# A Nanobody Against a DUF6876 Domain-Containing Protein

The target was a DUF6876 domain-containing protein from Betaproteobacteria, possibly represented here by a single domain.

Target sequence: MTNKASLEIESALRQFTGTEHYYRTNGNLVVTDGVKFLADEAKCYWLLDLYASHLIGVHGEQESFTVLKLTRVGAGAKVVIEDGNGNQLAQQHIEYTDFPLASVTLYGVWDGSMWIVMLTSEY

Its site combined a loop running from Thr17 to Tyr22, a largely hydrophobic strand surface bearing Phe65, Val109, Ile116 and Met118, and the end of the chain at Tyr123. The binder was a 116-residue nanobody, numbered sequentially rather than by an antibody scheme.

Starting sequence: QLQLVESGGGLVQAGGSMRLSCAASGSIIVYYMGWHRQAPGKQRELVAAIRGDSINYDDSVKGRFTISRDNTKNTVYLQMNSLKVEDTAVYYCARAVTRNGYLPYWGQGTQVTVSS

Predicted structure:
Amino acid sequence: MTNKASLEIESALRQFTGTEHYYRTNGNLVVTDGVKFLADEAKCYWLLDLYASHLIGVHGEQESFTVLKLTRVGAGAKVVIEDGNGNQLAQQHIEYTDFPLASVTLYGVWDGSMWIVMLTSEY
Amino acid sequence: QLQLVESGGGLVQAGGSMRLSCAASGSIIVYYMGWHRQAPGKQRELVAAIRGDSINYDDSVKGRFTISRDNTKNTVYLQMNSLKVEDTAVYYCARAVTRNGYLPYWGQGTQVTVSS
Repeated sequence: MTNKASLEIESALRQFTGTEHYYRTNGNLVVTDGVKFLADEAKCYWLLDLYASHLIGVHGEQESFTVLKLTRVGAGAKVVIEDGNGNQLAQQHIEYTDFPLASVTLYGVWDGSMWIVMLTSEY
Repeated sequence: QLQLVESGGGLVQAGGSMRLSCAASGSIIVYYMGWHRQAPGKQRELVAAIRGDSINYDDSVKGRFTISRDNTKNTVYLQMNSLKVEDTAVYYCARAVTRNGYLPYWGQGTQVTVSS
């Protein structure tokens, strides 16, 4: 989707180059300013829940860096979660979504007790 | 549980040099590793930080201090040259996920005292 709203979201995302605040979620995740903006504006808290559900099985002391990649496919999306070396940890097909961006990439980094989820520009 | 152990502090004359080391009990590769310092009566302040090829220095130490890392030893170093009395402080190693750090992990600190 490349309408005016999606272009405004993409432009705003590029402005997040670090974070001043951290926001705890219900899924044992903490998110940055940029991810909170994304979740609010794209209405994609479901994506954070999806990330959290797959990270339950990832041992953060052994695998401290993960990548979530979402790509729109038709009316839905494909979500892939990888480690820091490009190995796939999980994937999930979303049959239908109104997610407004063609793609998005998030990083999840283990801080020793929780996963911190951020935009790539905030890493 | 992550441990950060600083070493190398002590007493040095102004104009001298000193090297601090910080050994981490786990991998440092994906994190910002940094040195902060706290002088008596002052707030703790960032001195230098490193992640990958990204290095940042406080203006007061640029050209005099060099941060580096050895990923195989999970160790970060701070080489301090041309030391000044105002560099006197407790120096803390820190590990953080981002530049600003959510709940950074701190070492115990090592005292650096620069005498005139």

All three of its binding loops, CDR1, CDR2 and CDR3, touched the site. Each trial applied replacements to the running best, initially this sequence. All structures and outcomes were computed predictions, untested by experiment.

## Trial 1: Val30Lys + Gly101Leu + Tyr102Val

Val30Lys + Gly101Leu + Tyr102Val made predicted binding far worse. Binder Val30 had rested against target Phe65, Gly101 had grazed target Tyr22, and Tyr102 had packed against the target's Tyr22, Val30 and Ile116. The variant could not be placed reliably. A charge beside a phenyl ring or the loss of aromatic packing may have contributed, but the effects were inseparable.

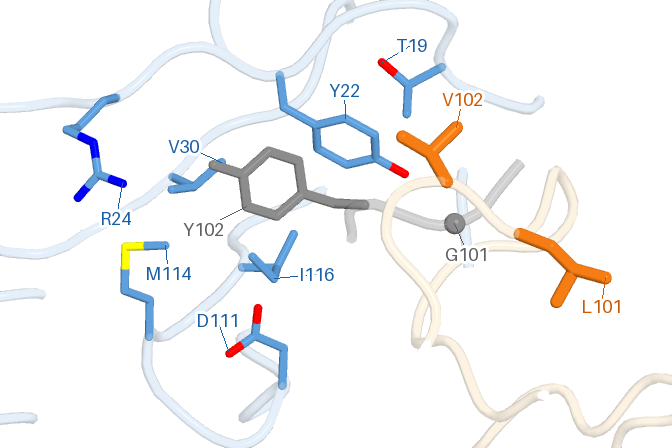
Tyr102Val and Gly101Leu are laid onto the earlier pose near target Tyr22 and Ile116, with old side chains gray, new ones orange and target residues blue. Here and below, any dashes link polar atoms that lie close in one sampled model; the description keeps to bonds found in a majority of the models.

## Trial 2: Tyr31Met

The sequence containing Tyr31Met was predicted to bind far more loosely. In CDR1, Tyr31 had lain against target Val109 and hydrogen-bonded to the backbone of target Trp110. No dependable pose emerged with methionine, plausibly because it offered neither a rigid ring nor a hydroxyl.

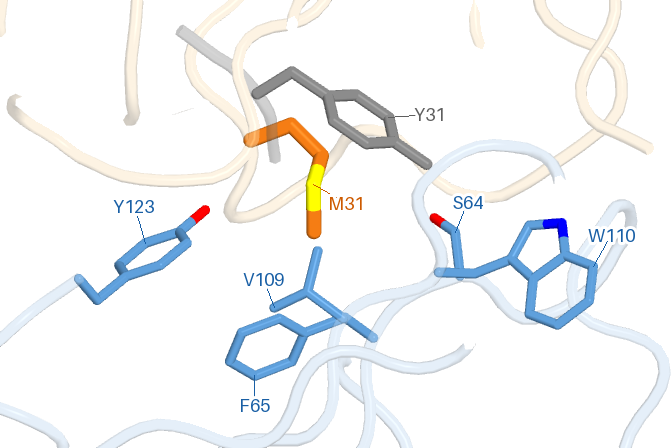
Tyr31Met is shown near target Phe65, Val109 and Trp110.

## Trial 3: Val30Asp + Tyr31Met + Val97Leu

The outcome of Val30Asp + Tyr31Met + Val97Leu was a large loss of predicted binding, with an uncertain pose. Val97 of CDR3 had nestled among target Val109, Asp111 and Ile116. Leucine may have crowded that space, and aspartate seemed a poor partner for target Phe65, but Tyr31Met alone had already been enough for a large loss.

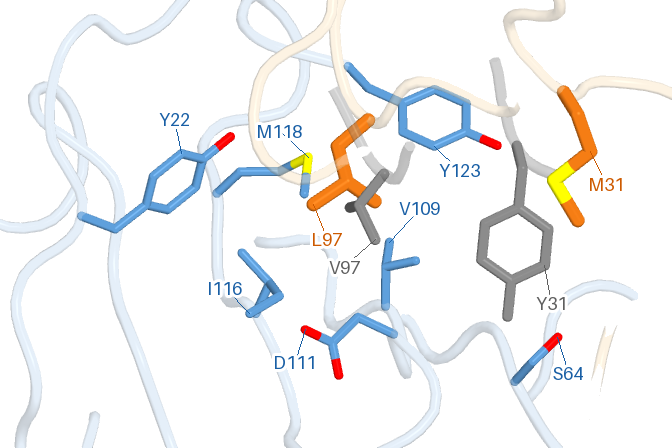
Val97Leu and Tyr31Met are shown with target Val109, Asp111 and Ile116.

## Trial 4: Tyr102Asp

Tyr102Asp, within CDR3, favored predicted binding, and the variant became the running best. Aspartate still packed against target Tyr22, but lacked tyrosine's backbone hydrogen bond to that residue and its contacts with target Val30 and Ile116. These reduced contacts did not explain the gain.

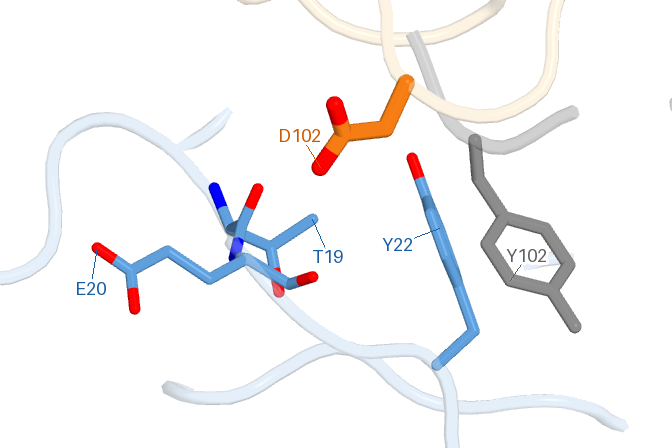
Tyr102Asp appears beside target Thr19, Glu20 and Tyr22, with the old binder laid onto the new pose.

## Trial 5: Ile29Ser + Tyr32Trp + Asp102Tyr

With Ile29Ser + Tyr32Trp + Asp102Tyr, the modelled association improved greatly, and all three were carried forward. Binder position 29 made no lasting contact in either form, whereas the larger ring of Trp32 reached target Tyr123, which Tyr32 had not steadily engaged. The restored Tyr102 sat differently than at the start, lying along target Thr19 through Tyr22 and hydrogen-bonding to the Glu20 backbone.

Elsewhere, binder Arg99 gained a backbone-to-backbone hydrogen bond with target Glu122, and Asn100 settled against target Gly18. Since position 102 had merely reverted, the advance over the start lay with the CDR1 pair, which may have shifted how CDR3 was seated.

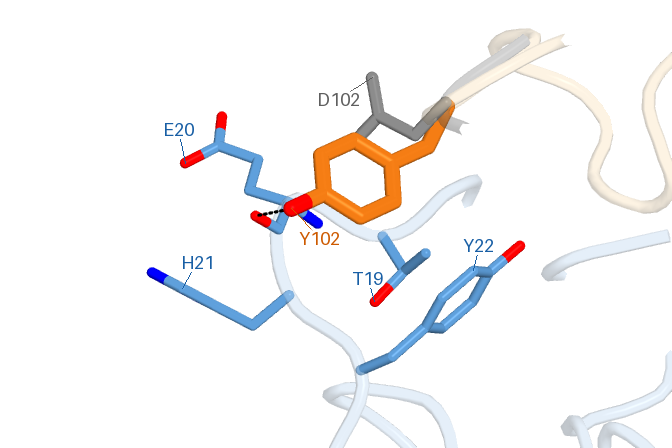
Asp102Tyr is shown against target Thr19, Glu20, His21 and Tyr22.

## Trial 6: Tyr102Trp

The Tyr102Trp variant was expected to bind far more weakly than the running best. Tryptophan kept none of tyrosine's steady contacts with the target loop, suggesting that the bulkier indole did not fit there. New hydrogen bonds from binder Thr98 to target Tyr22 and from Arg99 to the target's Thr17 backbone did not compensate.

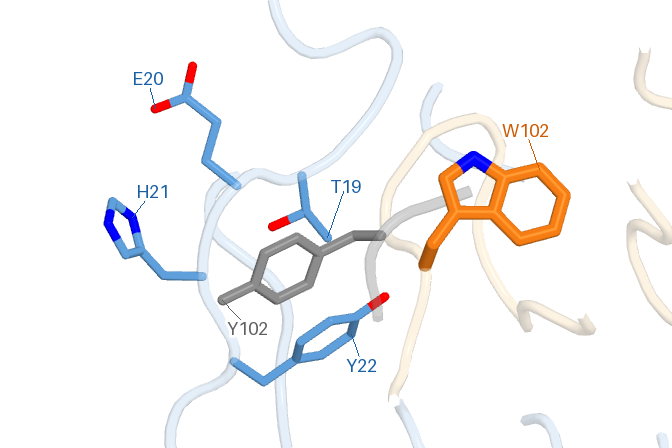
Tyr102Trp is shown beside target Thr19 through Tyr22.

## Trial 7: Arg51Phe + Thr98Val + Leu103Gly

Arg51Phe + Thr98Val + Leu103Gly made computed binding far worse and left the pose unresolved. Binder Arg51 had leaned on target Tyr123, Thr98 on target Thr19 and Met118, and Leu103 on target Tyr22. The trial introduced a rigid ring, removed a hydroxyl and deleted a packing side chain at once, so no single cause could be assigned.

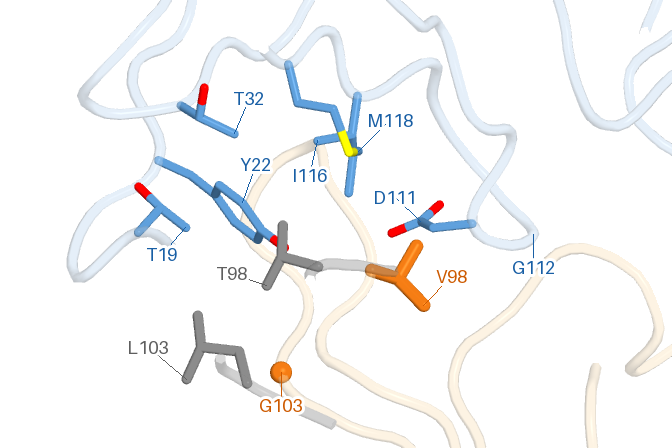
Thr98Val and Leu103Gly are laid onto the earlier pose near target Thr19, Tyr22 and Met118.

## Trial 8: Arg51Asp

The sequence containing Arg51Asp was predicted to bind much more loosely and had no trustworthy pose. The long arginine in CDR2 had supplied a packing surface for target Tyr123. Aspartate was probably too short and polar to do likewise.

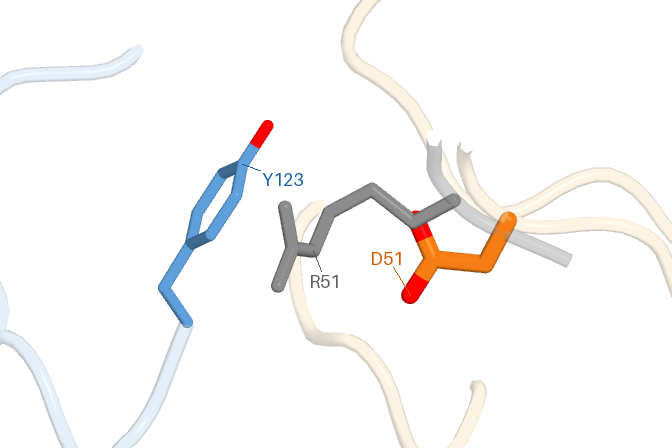
Arg51Asp is shown with target Tyr123.

## Trial 9: Arg51Leu

The outcome of Arg51Leu was no real change in predicted binding, and the running best kept arginine. Leucine preserved the packing against target Tyr123, which suggested that hydrocarbon surface mattered more here than positive charge.

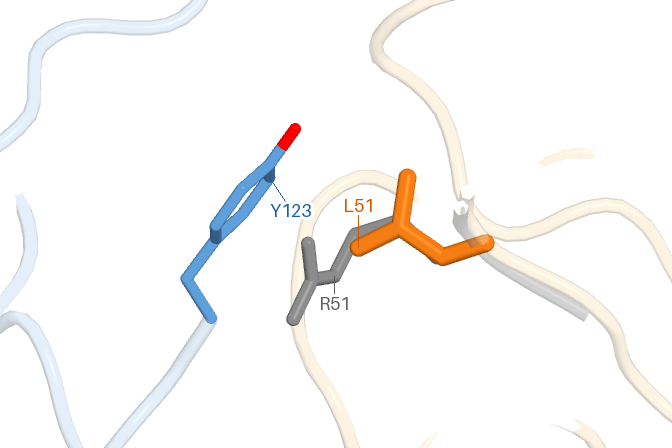
Arg51Leu appears beside target Tyr123.

## Trial 10: Arg51Ala

Arg51Ala, within CDR2, strongly disfavored predicted binding. Alanine only brushed target Tyr123. Binder Arg99 also lost its packing on that ring and its backbone bond with target Glu122, while Asn100 left target Gly18, although binder Val30 gained contact with target Ser64. Adequate bulk at position 51 apparently supported the neighboring interface as well.

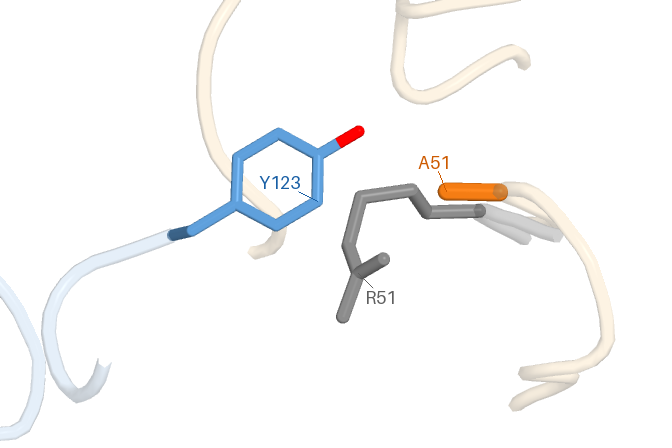
Arg51Ala is shown next to target Tyr123.

## Trial 11: Thr98Tyr

With Thr98Tyr, the modelled association deteriorated sharply, and the binder found no reliable placement. Threonine had fitted between Thr19 in the target's loop and Met118 on its strand, a space probably too confined for a phenol ring.

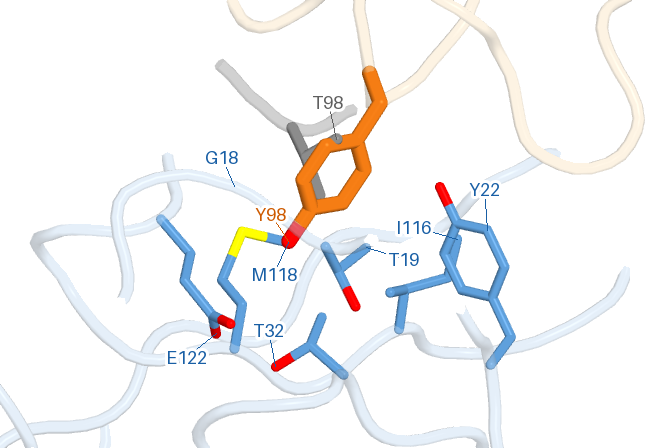
Thr98Tyr is shown among target Thr19, Tyr22 and Met118.

## Trial 12: Val97Leu

The Val97Leu variant was expected to bind much more weakly than the running best. Valine had contacted target Val109, Asp111, Ile116 and Met118, whereas leucine gave no credible pose. Both are hydrophobic, so leucine's extra carbon and different branching probably spoiled a close fit.

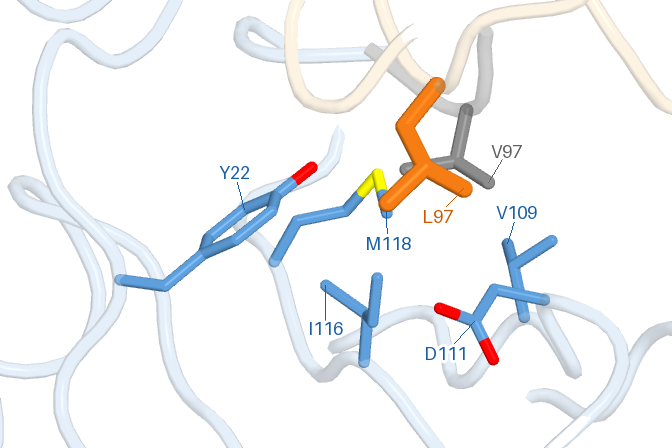
Val97Leu is laid onto the earlier pose among target Val109, Ile116 and Met118.

## Trial 13: Trp32Tyr

Trp32Tyr made predicted binding far worse. Tryptophan had packed against target Tyr123, which the smaller tyrosine scarcely reached. This reversal isolated one replacement from Trial 5 and indicated that the broad indole mattered in its own right.

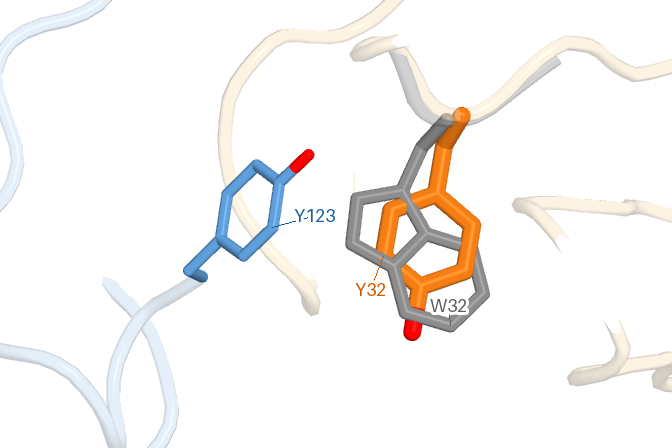
Trp32Tyr is shown with target Tyr123.

## Trial 14: Ser29Pro + Tyr31Phe + Tyr102Asp

The sequence containing Ser29Pro + Tyr31Phe + Tyr102Asp was computed to bind far more loosely. Pro29, like serine, made no stable contact. Phe31 still met target Val109 but, lacking a hydroxyl, lost the bond to the Trp110 backbone. Asp102 packed against and hydrogen-bonded to target Tyr22, giving up the rest of that loop, and binder Val97, Arg99 and Asn100 also shed contacts. Aspartate had helped in Trial 4, but in a different setting, and its share here was unknown.

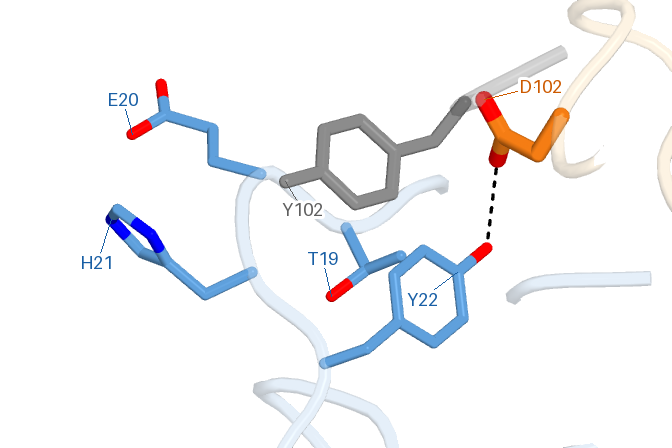
Tyr102Asp is shown alongside target Thr19 through Tyr22.

## Trial 15: Val97Leu + Arg99Ser + Tyr102Asp

The outcome of Val97Leu + Arg99Ser + Tyr102Asp was a large predicted loss of binding, without a dependable pose. Binder Arg99 had spanned target Thr17 and Tyr123, a reach serine was unlikely to match, and Tyr102 had lined the target loop. Val97Leu, already damaging alone, could have accounted for the result.

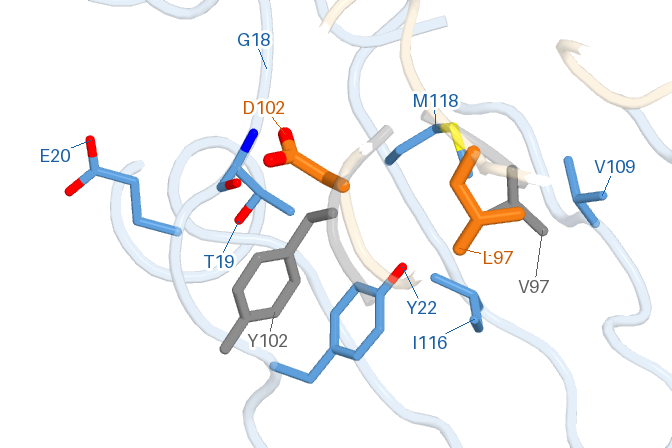
Val97Leu and Tyr102Asp are laid onto the earlier pose near target Thr19, Tyr22, Val109 and Ile116.

## Trial 16: Asn100Tyr

Asn100Tyr, within CDR3, strongly disfavored modelled binding. Tyrosine stayed against target Gly18 but lost asparagine's hydrogen bond to the Thr19 backbone. Binder Tyr102 also lost its hold on target Glu20 and His21, and Arg99 its packing on target Tyr123. A compact amide seemed better suited to this exposed backbone than a large ring.

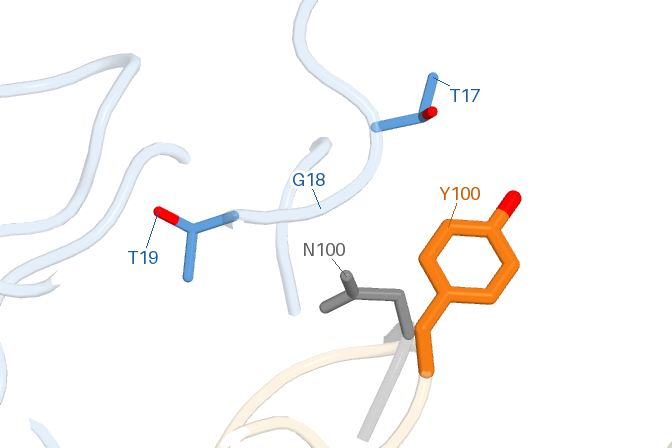
Asn100Tyr is shown with target Thr17, Gly18 and Thr19.

## Trial 17: Gly101Phe

With Gly101Phe, the predicted association improved, and the variant became the running best. Neither residue touched the target steadily, though binder Arg99 gained packing against target Glu122 and lost a hydrogen bond to the Tyr123 backbone. Replacing a flexible glycine may have steadied CDR3, but the contacts offered no clear explanation.

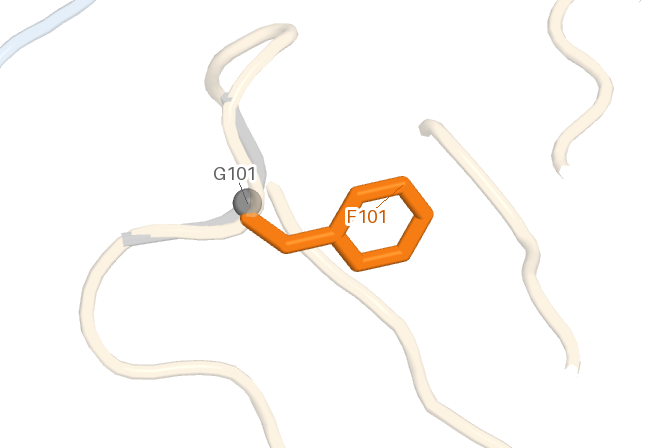
Gly101Phe is shown with no target residue near enough to draw.

## Trial 18: Tyr31Phe + Asn100Gly + Tyr102Asp

The Tyr31Phe + Asn100Gly + Tyr102Asp variant was expected to bind far more weakly than the running best. Phe31 lost the hydrogen bond to target Trp110, Gly100 made no lasting contact, and Asp102 engaged only target Thr19. Binder Val30, Trp32 and Val97 also lost packing against target Phe65, Tyr123 and Asp111, respectively. Removing several polar anchors together may have unsettled the wider interface.

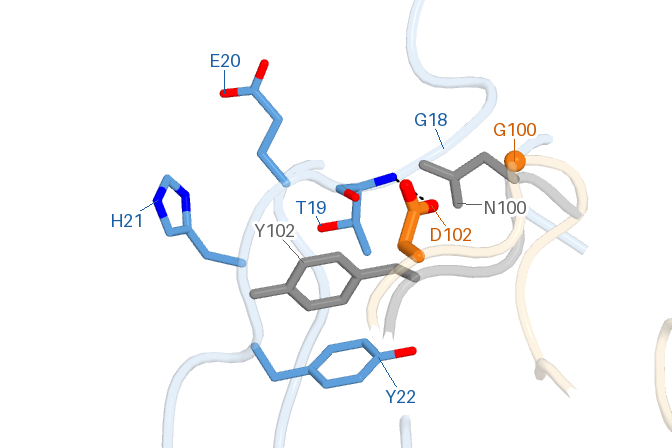
Tyr102Asp and Asn100Gly are shown along target Gly18 through Tyr22.

## What the target asked of a binder

The best design overall came from Trial 17. It carried Ile29Ser + Tyr32Trp + Gly101Phe and was predicted to bind far better than the start.

Final sequence: QLQLVESGGGLVQAGGSMRLSCAASGSISVYWMGWHRQAPGKQRELVAAIRGDSINYDDSVKGRFTISRDNTKNTVYLQMNSLKVEDTAVYYCARAVTRNFYLPYWGQGTQVTVSS

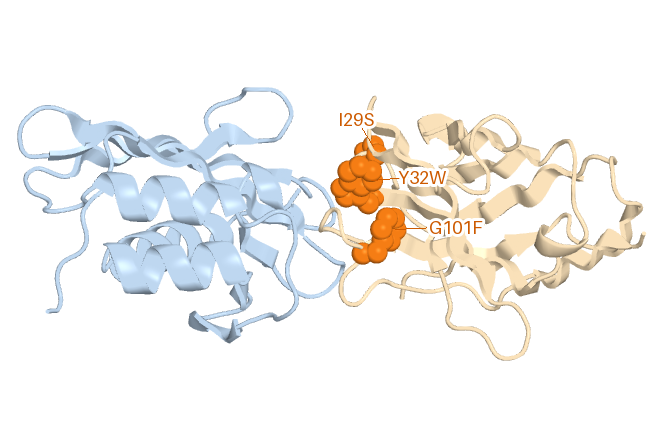
The whole final complex is shown with the target pale blue, the binder pale orange and side chains that differ from the start as orange spheres.

On the target's strand surface, the predictions favored closely fitted side chains: binder Val97 in the hydrophobic patch, and Tyr31 with its ring on target Val109 and its hydroxyl toward the backbone. Binder Val30 against target Phe65 and Leu103 against target Tyr22 were varied only in combinations, while Arg95 and Tyr105, both bonded to the target's Asp111 backbone, were never varied.

Around target Tyr123, they favored generous packing surface, supplied by tryptophan at binder position 32 and arginine or leucine at 51, with Arg99 alongside. Along the target loop, they favored a compact Thr98, together with Asn100 and Tyr102 as hydrogen-bond partners for the target backbone. Aspartate outranked tyrosine at 102 only before CDR1 changed, and phenylalanine was preferred to glycine at 101 despite making no steady contact.

The replacements to avoid, by these predictions, were added bulk at binder positions 97, 98, 100 and 102, methionine at 31, the smaller tyrosine ring at 32, and short side chains at 51.